Engineer: The target is a bacterial DUF5615 domain-containing protein, possibly just one domain of it: MKVLFDQGTPVPLRSHISSHHVATAYELGWATLKNGELLTAAEKDGFEVLVTTDTNLRYQQNLTQRKIALVVLGTTSWPRIQKNIKAIVTAIDLATPNSYQSVSIN

The starting binder is a nanobody: EVQLVESGGGLVQPGRSLTLSCAASGFIVSEYAMGWYRQAPGKQRELVAAIKGDDIYYADSVKGRFTISRDNAKNSIYLQMNSLRPEDTALYYCARRDRDSSSREFVWGQGTQVTVSS

How does it sit?

Analyst: All structures and outcomes here come from comparing computed models, with nothing measured. Numbering runs sequentially along each chain, without an antibody scheme.

The nanobody uses both loops and framework. Its Ala33, Leu47 and Phe106 gather around target Leu94, whose backbone accepts a hydrogen bond from binder Tyr37. CDR2 lies along the same target helix, forming salt bridges with Lys86 and Asp93, while the framework meets the target's Asn98 to Ser104 stretch.

Engineer: What does Tyr57Arg do in the first round?

Analyst: Tyr57, in CDR2, rests against target Thr90, Ala91 and Val103. The substitution is predicted to be very harmful, and the nanobody has no reliable placement. This largely nonpolar patch between helix and strand probably suits a ring better than a flexible, charged chain.

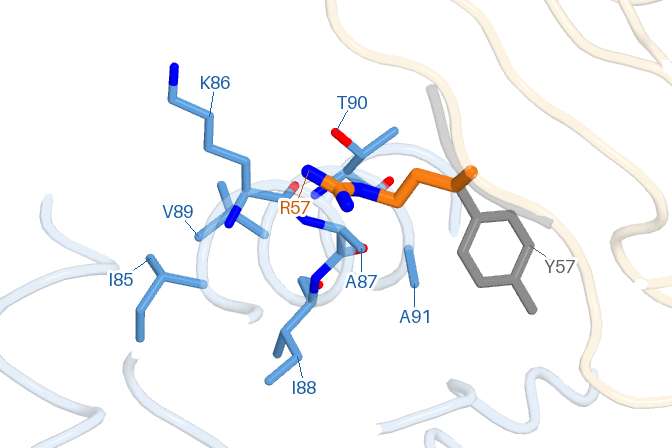
Tyr57Arg laid onto the earlier pose, with the old side chain gray, the new one orange and target residues Ile85 to Ala91 blue. In every panel, a dashed line is a polar contact in that particular model; the text follows the consensus of the predictions, so the two can differ.

Engineer: And Lys52Arg, also in CDR2?

Analyst: Lys52 forms the salt bridge with target Asp93. The change is predicted to be harmless but brings no gain, so the starting design remains the current lead. Arginine keeps the bridge and adds some packing against Asp93, suggesting that either positive side chain serves here.

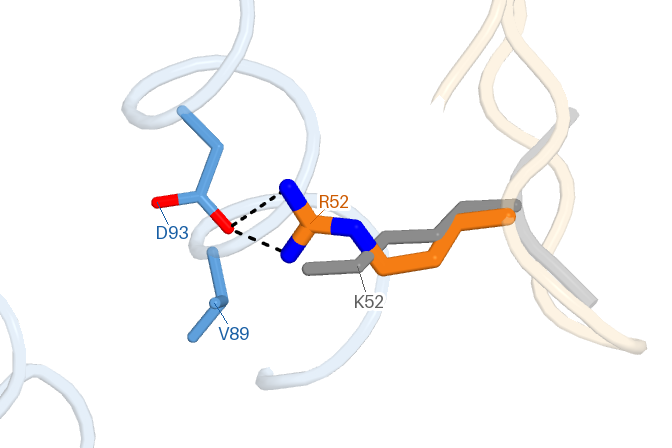
Lys52Arg beside target Val89 and Asp93.

Engineer: What about Tyr57Glu?

Analyst: This puts an acid where the ring covers target Thr90, Ala91 and Val103. The variant is expected to be a much weaker binder, and its position is uncertain. With both charges faring badly, the likely problem is trading ring packing for a charge that is costly to bury.

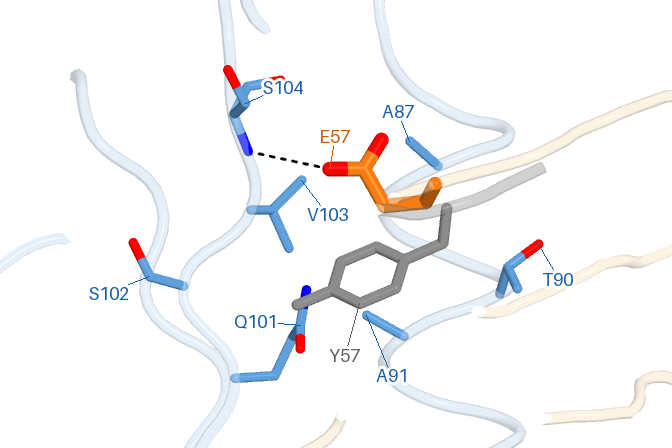
Tyr57Glu with target residues including Thr90, Ala91 and Val103.

Engineer: How does Ala33Pro fare?

Analyst: Ala33, in CDR1, touches target Leu94. Proline comes out ahead in the prediction and joins the current lead. It keeps that contact, and binder Ala50 now meets Leu94 too. The ring may steady the backbone and tighten the fit around the leucine.

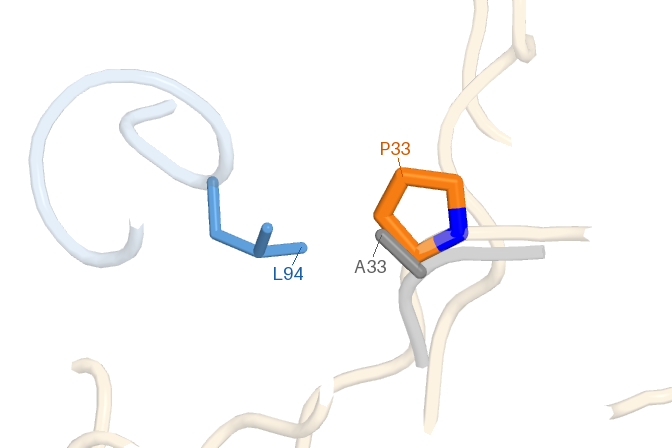
Ala33Pro next to target Leu94.

Engineer: The next round combines Lys52Glu and Ser101Asp. What happens?

Analyst: Lys52 pairs with target Asp93, while Ser101, in CDR3, only grazes target Met1, Ser19 and His20. The predicted effect is strongly negative, with no dependable binding arrangement. Glutamate would plausibly repel Asp93, but the blame cannot be divided between the two substitutions.

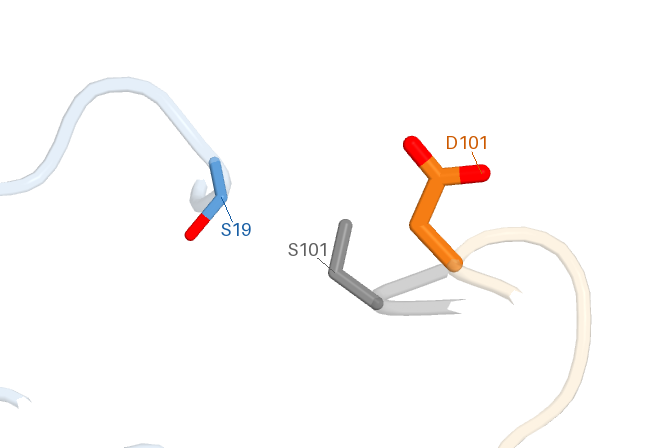
Ser101Asp laid onto the earlier pose, near target Ser19.

Engineer: And Ile56Leu together with Phe106Tyr?

Analyst: Ile56, in CDR2, brushes target Ala87, and Phe106, in CDR3, lies against target Leu94 and Thr96. The pair comes out level in the prediction and is not kept. Leu56 remains peripheral, and Tyr106 packs against Thr96 but no longer Leu94. Both changes may be conservative enough to be tolerated.

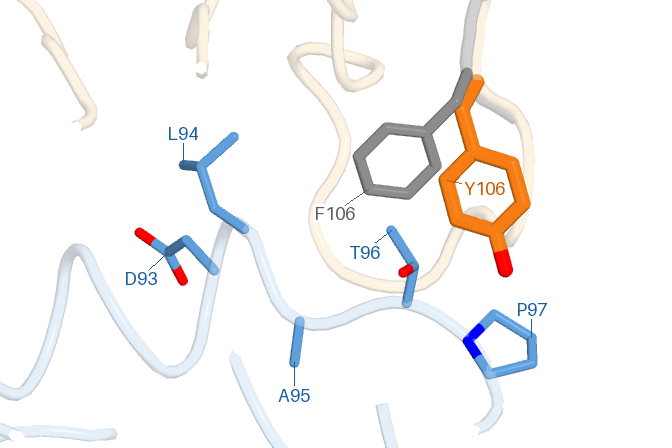
Phe106Tyr alongside target Asp93 to Pro97.

Engineer: What if Lys52Arg comes with Asp55Gly?

Analyst: Lys52 bridges to target Asp93, and Asp55, in the same loop, leans on target Lys86. Together they are expected to enhance affinity, and both enter the current lead. Arg52 keeps the bridge and lies across target Val89, Thr90 and Asp93. Gly55 makes little contact, while binder Asp54 gains a salt bridge with Lys86 and binder Gln44 shifts its contacts. Arginine alone made no difference earlier, so glycine may let the loop resettle, though it is never tested alone.

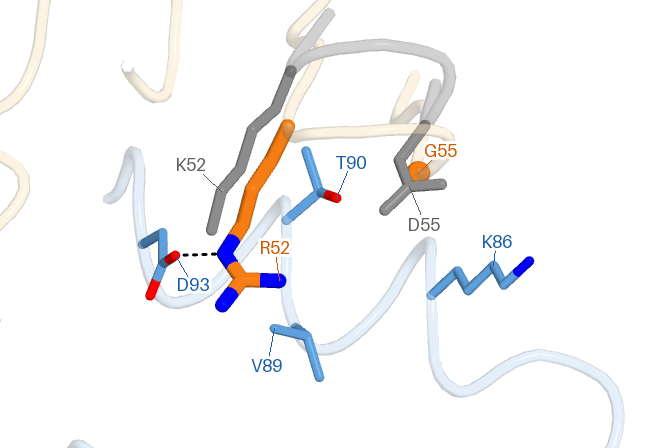
Lys52Arg and Asp55Gly with target Lys86, Val89, Thr90 and Asp93.

Engineer: What comes of Ser102Arg?

Analyst: The binder's Ser102, in CDR3, scarcely reaches target Met1. The predicted effect is neutral, and serine stays. Arginine only skims target Met1 and Ser19, so it probably remains mostly in solvent.

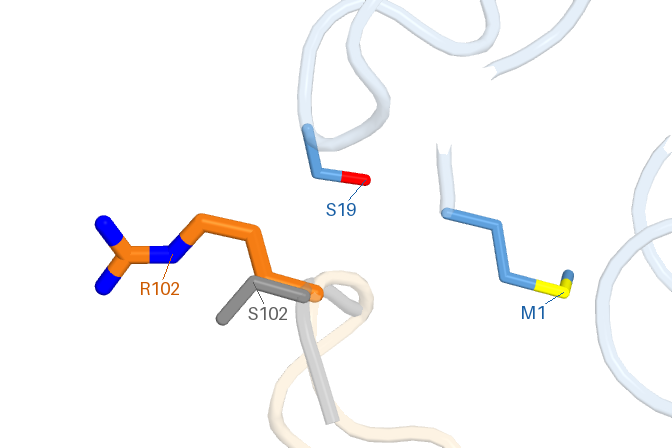
Ser102Arg near target Met1 and Ser19.

Engineer: How about Asp54Gly?

Analyst: Asp54 now packs against target Lys86 and pairs with its charge. The substitution is expected to reduce affinity. Glycine hardly meets the lysine, and binder Trp108 also loses contact with target Thr96. The missing salt bridge is the likeliest cause.

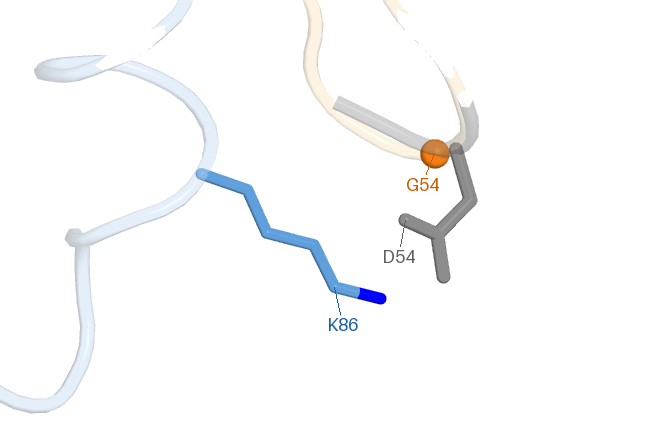
Asp54Gly beside target Lys86.

Engineer: And Arg52Asn?

Analyst: Arg52 spans target Val89 and Thr90 and bridges to Asp93. This variant comes out behind in the prediction. Asparagine still hydrogen bonds to Asp93, but the packing and salt bridge are gone, suggesting that this position needs length and positive charge.

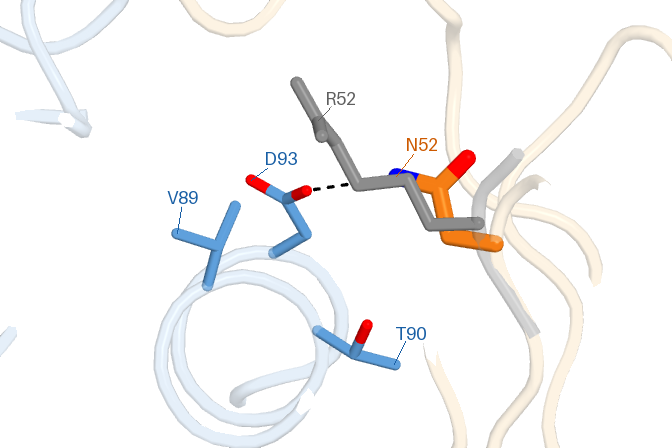
Arg52Asn with target Val89, Thr90 and Asp93.

Engineer: What does Tyr57Phe do?

Analyst: In the current lead, Tyr57 covers target Thr90, Ala91, Gln101 and Val103. Removing its hydroxyl is predicted to be harmful. Phenylalanine touches the same residues, so the contacts do not explain the loss.

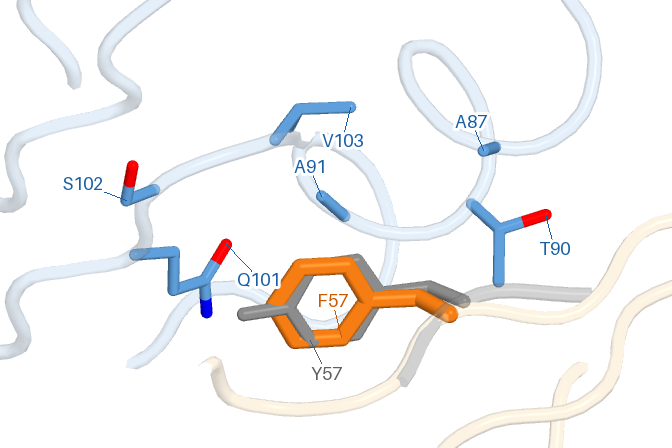
Tyr57Phe among target residues including Thr90, Ala91, Gln101 and Val103.

Engineer: What about Ile56Pro, next door?

Analyst: Ile56 has only glancing contact with target Ala87 and Thr90. The variant falls far behind in the prediction. Proline makes no lasting contact, and binder Pro33 and Ala50 both come away from target Leu94. Since leucine was tolerated here, proline probably distorts the backbone that positions CDR2 and its neighbours.

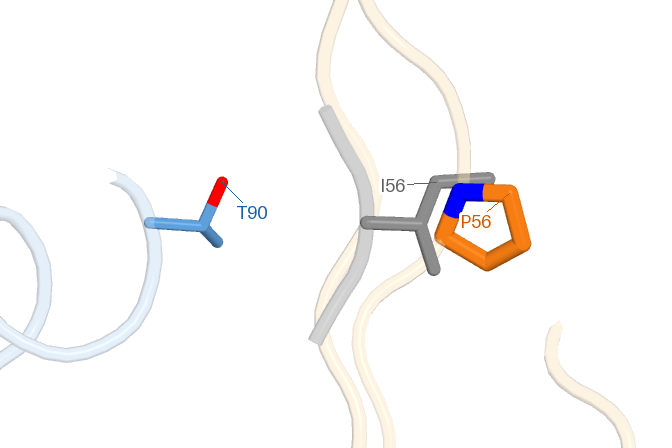
Ile56Pro near target Thr90.

Engineer: How does Ser101Asn fare?

Analyst: In the current lead, binder Ser101 hydrogen bonds to the backbones of target Met1 and Ser19 and nestles against Ser19 and His20. The predicted effect is negative. Asparagine keeps nearly all of this, although its bond to Ser19 no longer goes to the backbone. The larger side chain may fit less well, but the contacts offer little explanation.

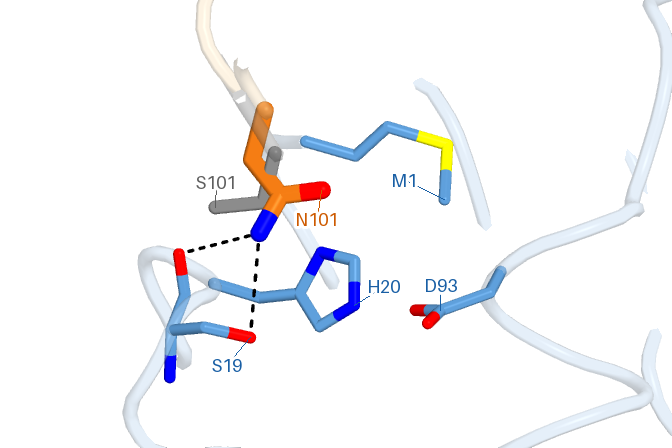
Ser101Asn with target Met1, Ser19, His20 and Asp93.

Engineer: And Gly55Arg?

Analyst: Gly55 lightly touches target Lys86 and Thr90. Arginine is expected to reduce affinity sharply, and no trustworthy pose emerges. A bulky positive group could repel Lys86, or the turn may depend on glycine's flexibility.

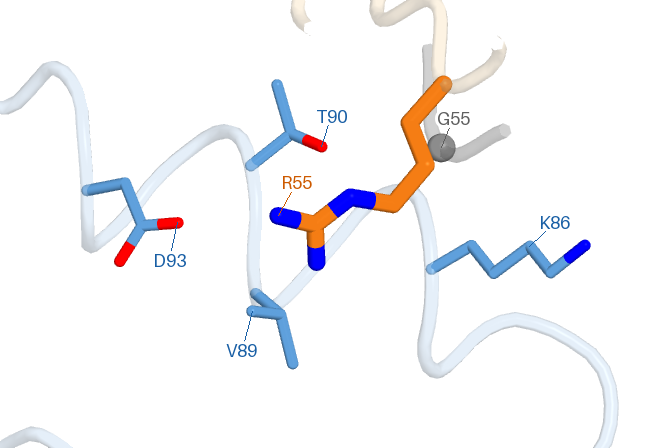
Gly55Arg with target Lys86, Val89, Thr90 and Asp93.

Engineer: What happens with Arg99Leu?

Analyst: The binder's Arg99, in CDR3, has no consistent contact with the target. Leucine is predicted to be helpful and is carried into the current lead. It settles against target His20 and Asp93, and binder Pro33 now reaches Asp93 too, although binder Ser101 loses its packing and its bond to target Met1. A compact nonpolar side chain seems to fill space that arginine left unused.

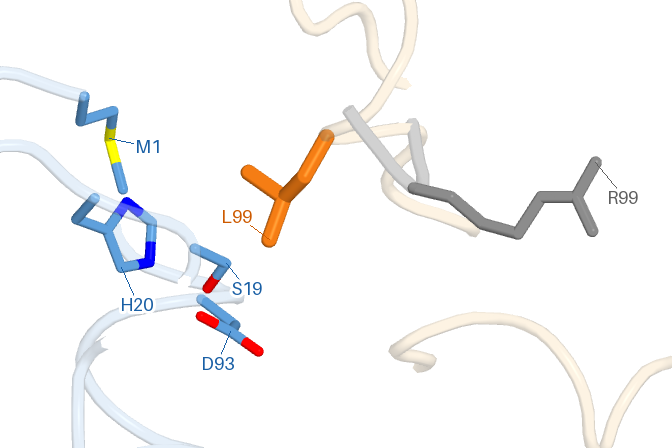
Arg99Leu with target Met1, Ser19, His20 and Asp93.

Engineer: How about Tyr57Leu?

Analyst: The tyrosine still sits on target Thr90, Ala91, Gln101 and Val103. This variant is expected to be a weaker binder. Leucine misses Thr90, and binder Leu47 loses its packing against target Leu94 and Gln101. A nonpolar replacement apparently costs less than a charged one, but leucine covers less of the patch than the ring.

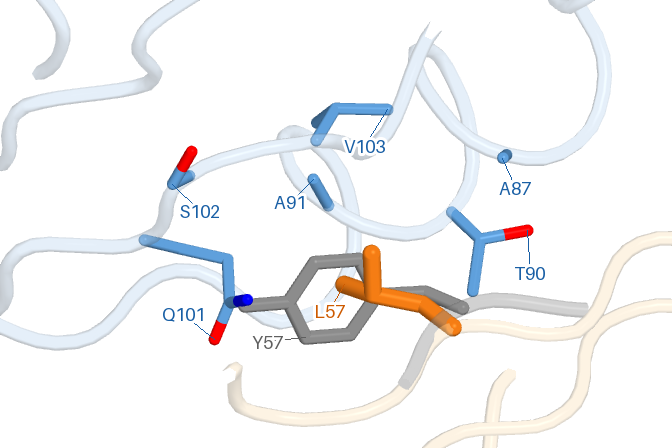
Tyr57Leu with target residues including Thr90, Ala91, Gln101 and Val103.

Engineer: What does Gly35Ile do?

Analyst: Gly35, at the end of CDR1, is just within reach of target Leu94. Isoleucine is predicted to be very harmful, leaving the complex without a reliable arrangement. A branched side chain probably takes up the room that Leu94 needs.

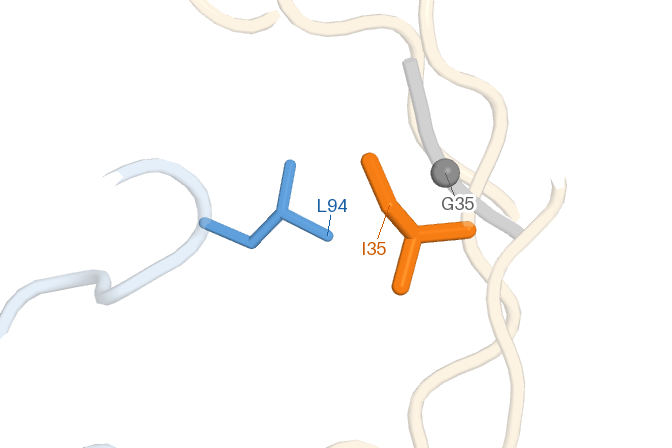
Gly35Ile next to target Leu94.

Engineer: And Gly35Phe?

Analyst: This replaces the same glycine at the edge of target Leu94. It comes out far behind in the prediction, again with no convincing placement. Both replacements are hydrophobic, which suggests that bulk is the obstacle.

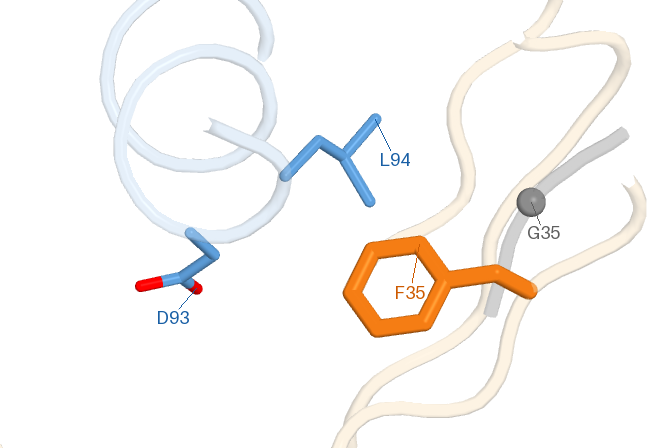
Gly35Phe beside target Asp93 and Leu94.

Engineer: Which design is best overall?

Analyst: The one carrying Ala33Pro, Lys52Arg, Asp55Gly and Arg99Leu. It is expected to be a much stronger binder than the start, and its interface is modelled with confidence.

Its sequence is: EVQLVESGGGLVQPGRSLTLSCAASGFIVSEYPMGWYRQAPGKQRELVAAIRGDGIYYADSVKGRFTISRDNAKNSIYLQMNSLRPEDTALYYCARRDLDSSSREFVWGQGTQVTVSS

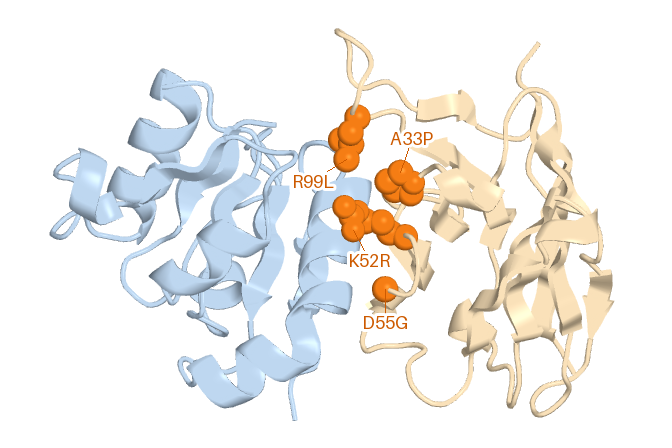
The whole final complex, with the target pale blue, the binder pale orange and side chains that differ from the start as orange spheres.

Engineer: So what does this target want from a binder?

Analyst: The predictions favor a snug nonpolar pocket for target Leu94, lined by binder Pro33, Tyr37, Leu47, Ala50 and Phe106, with Gly35 leaving room. They prefer tyrosine at binder position 57, over target Thr90, Ala91, Gln101 and Val103, to every replacement tried.

They also favor matching the charges on the target helix: a long positive side chain at binder position 52 for Asp93, and an acid at 54 for Lys86, with Arg52 and Gly55 doing well as a pair. In CDR3, they favor leucine at 99 against target His20 and Asp93, and serine over asparagine at 101, while 102 tolerates arginine.

The changes they count against most are charge at binder position 57, bulk at 35, proline at 56, arginine at 55, and acids placed together at 52 and 101.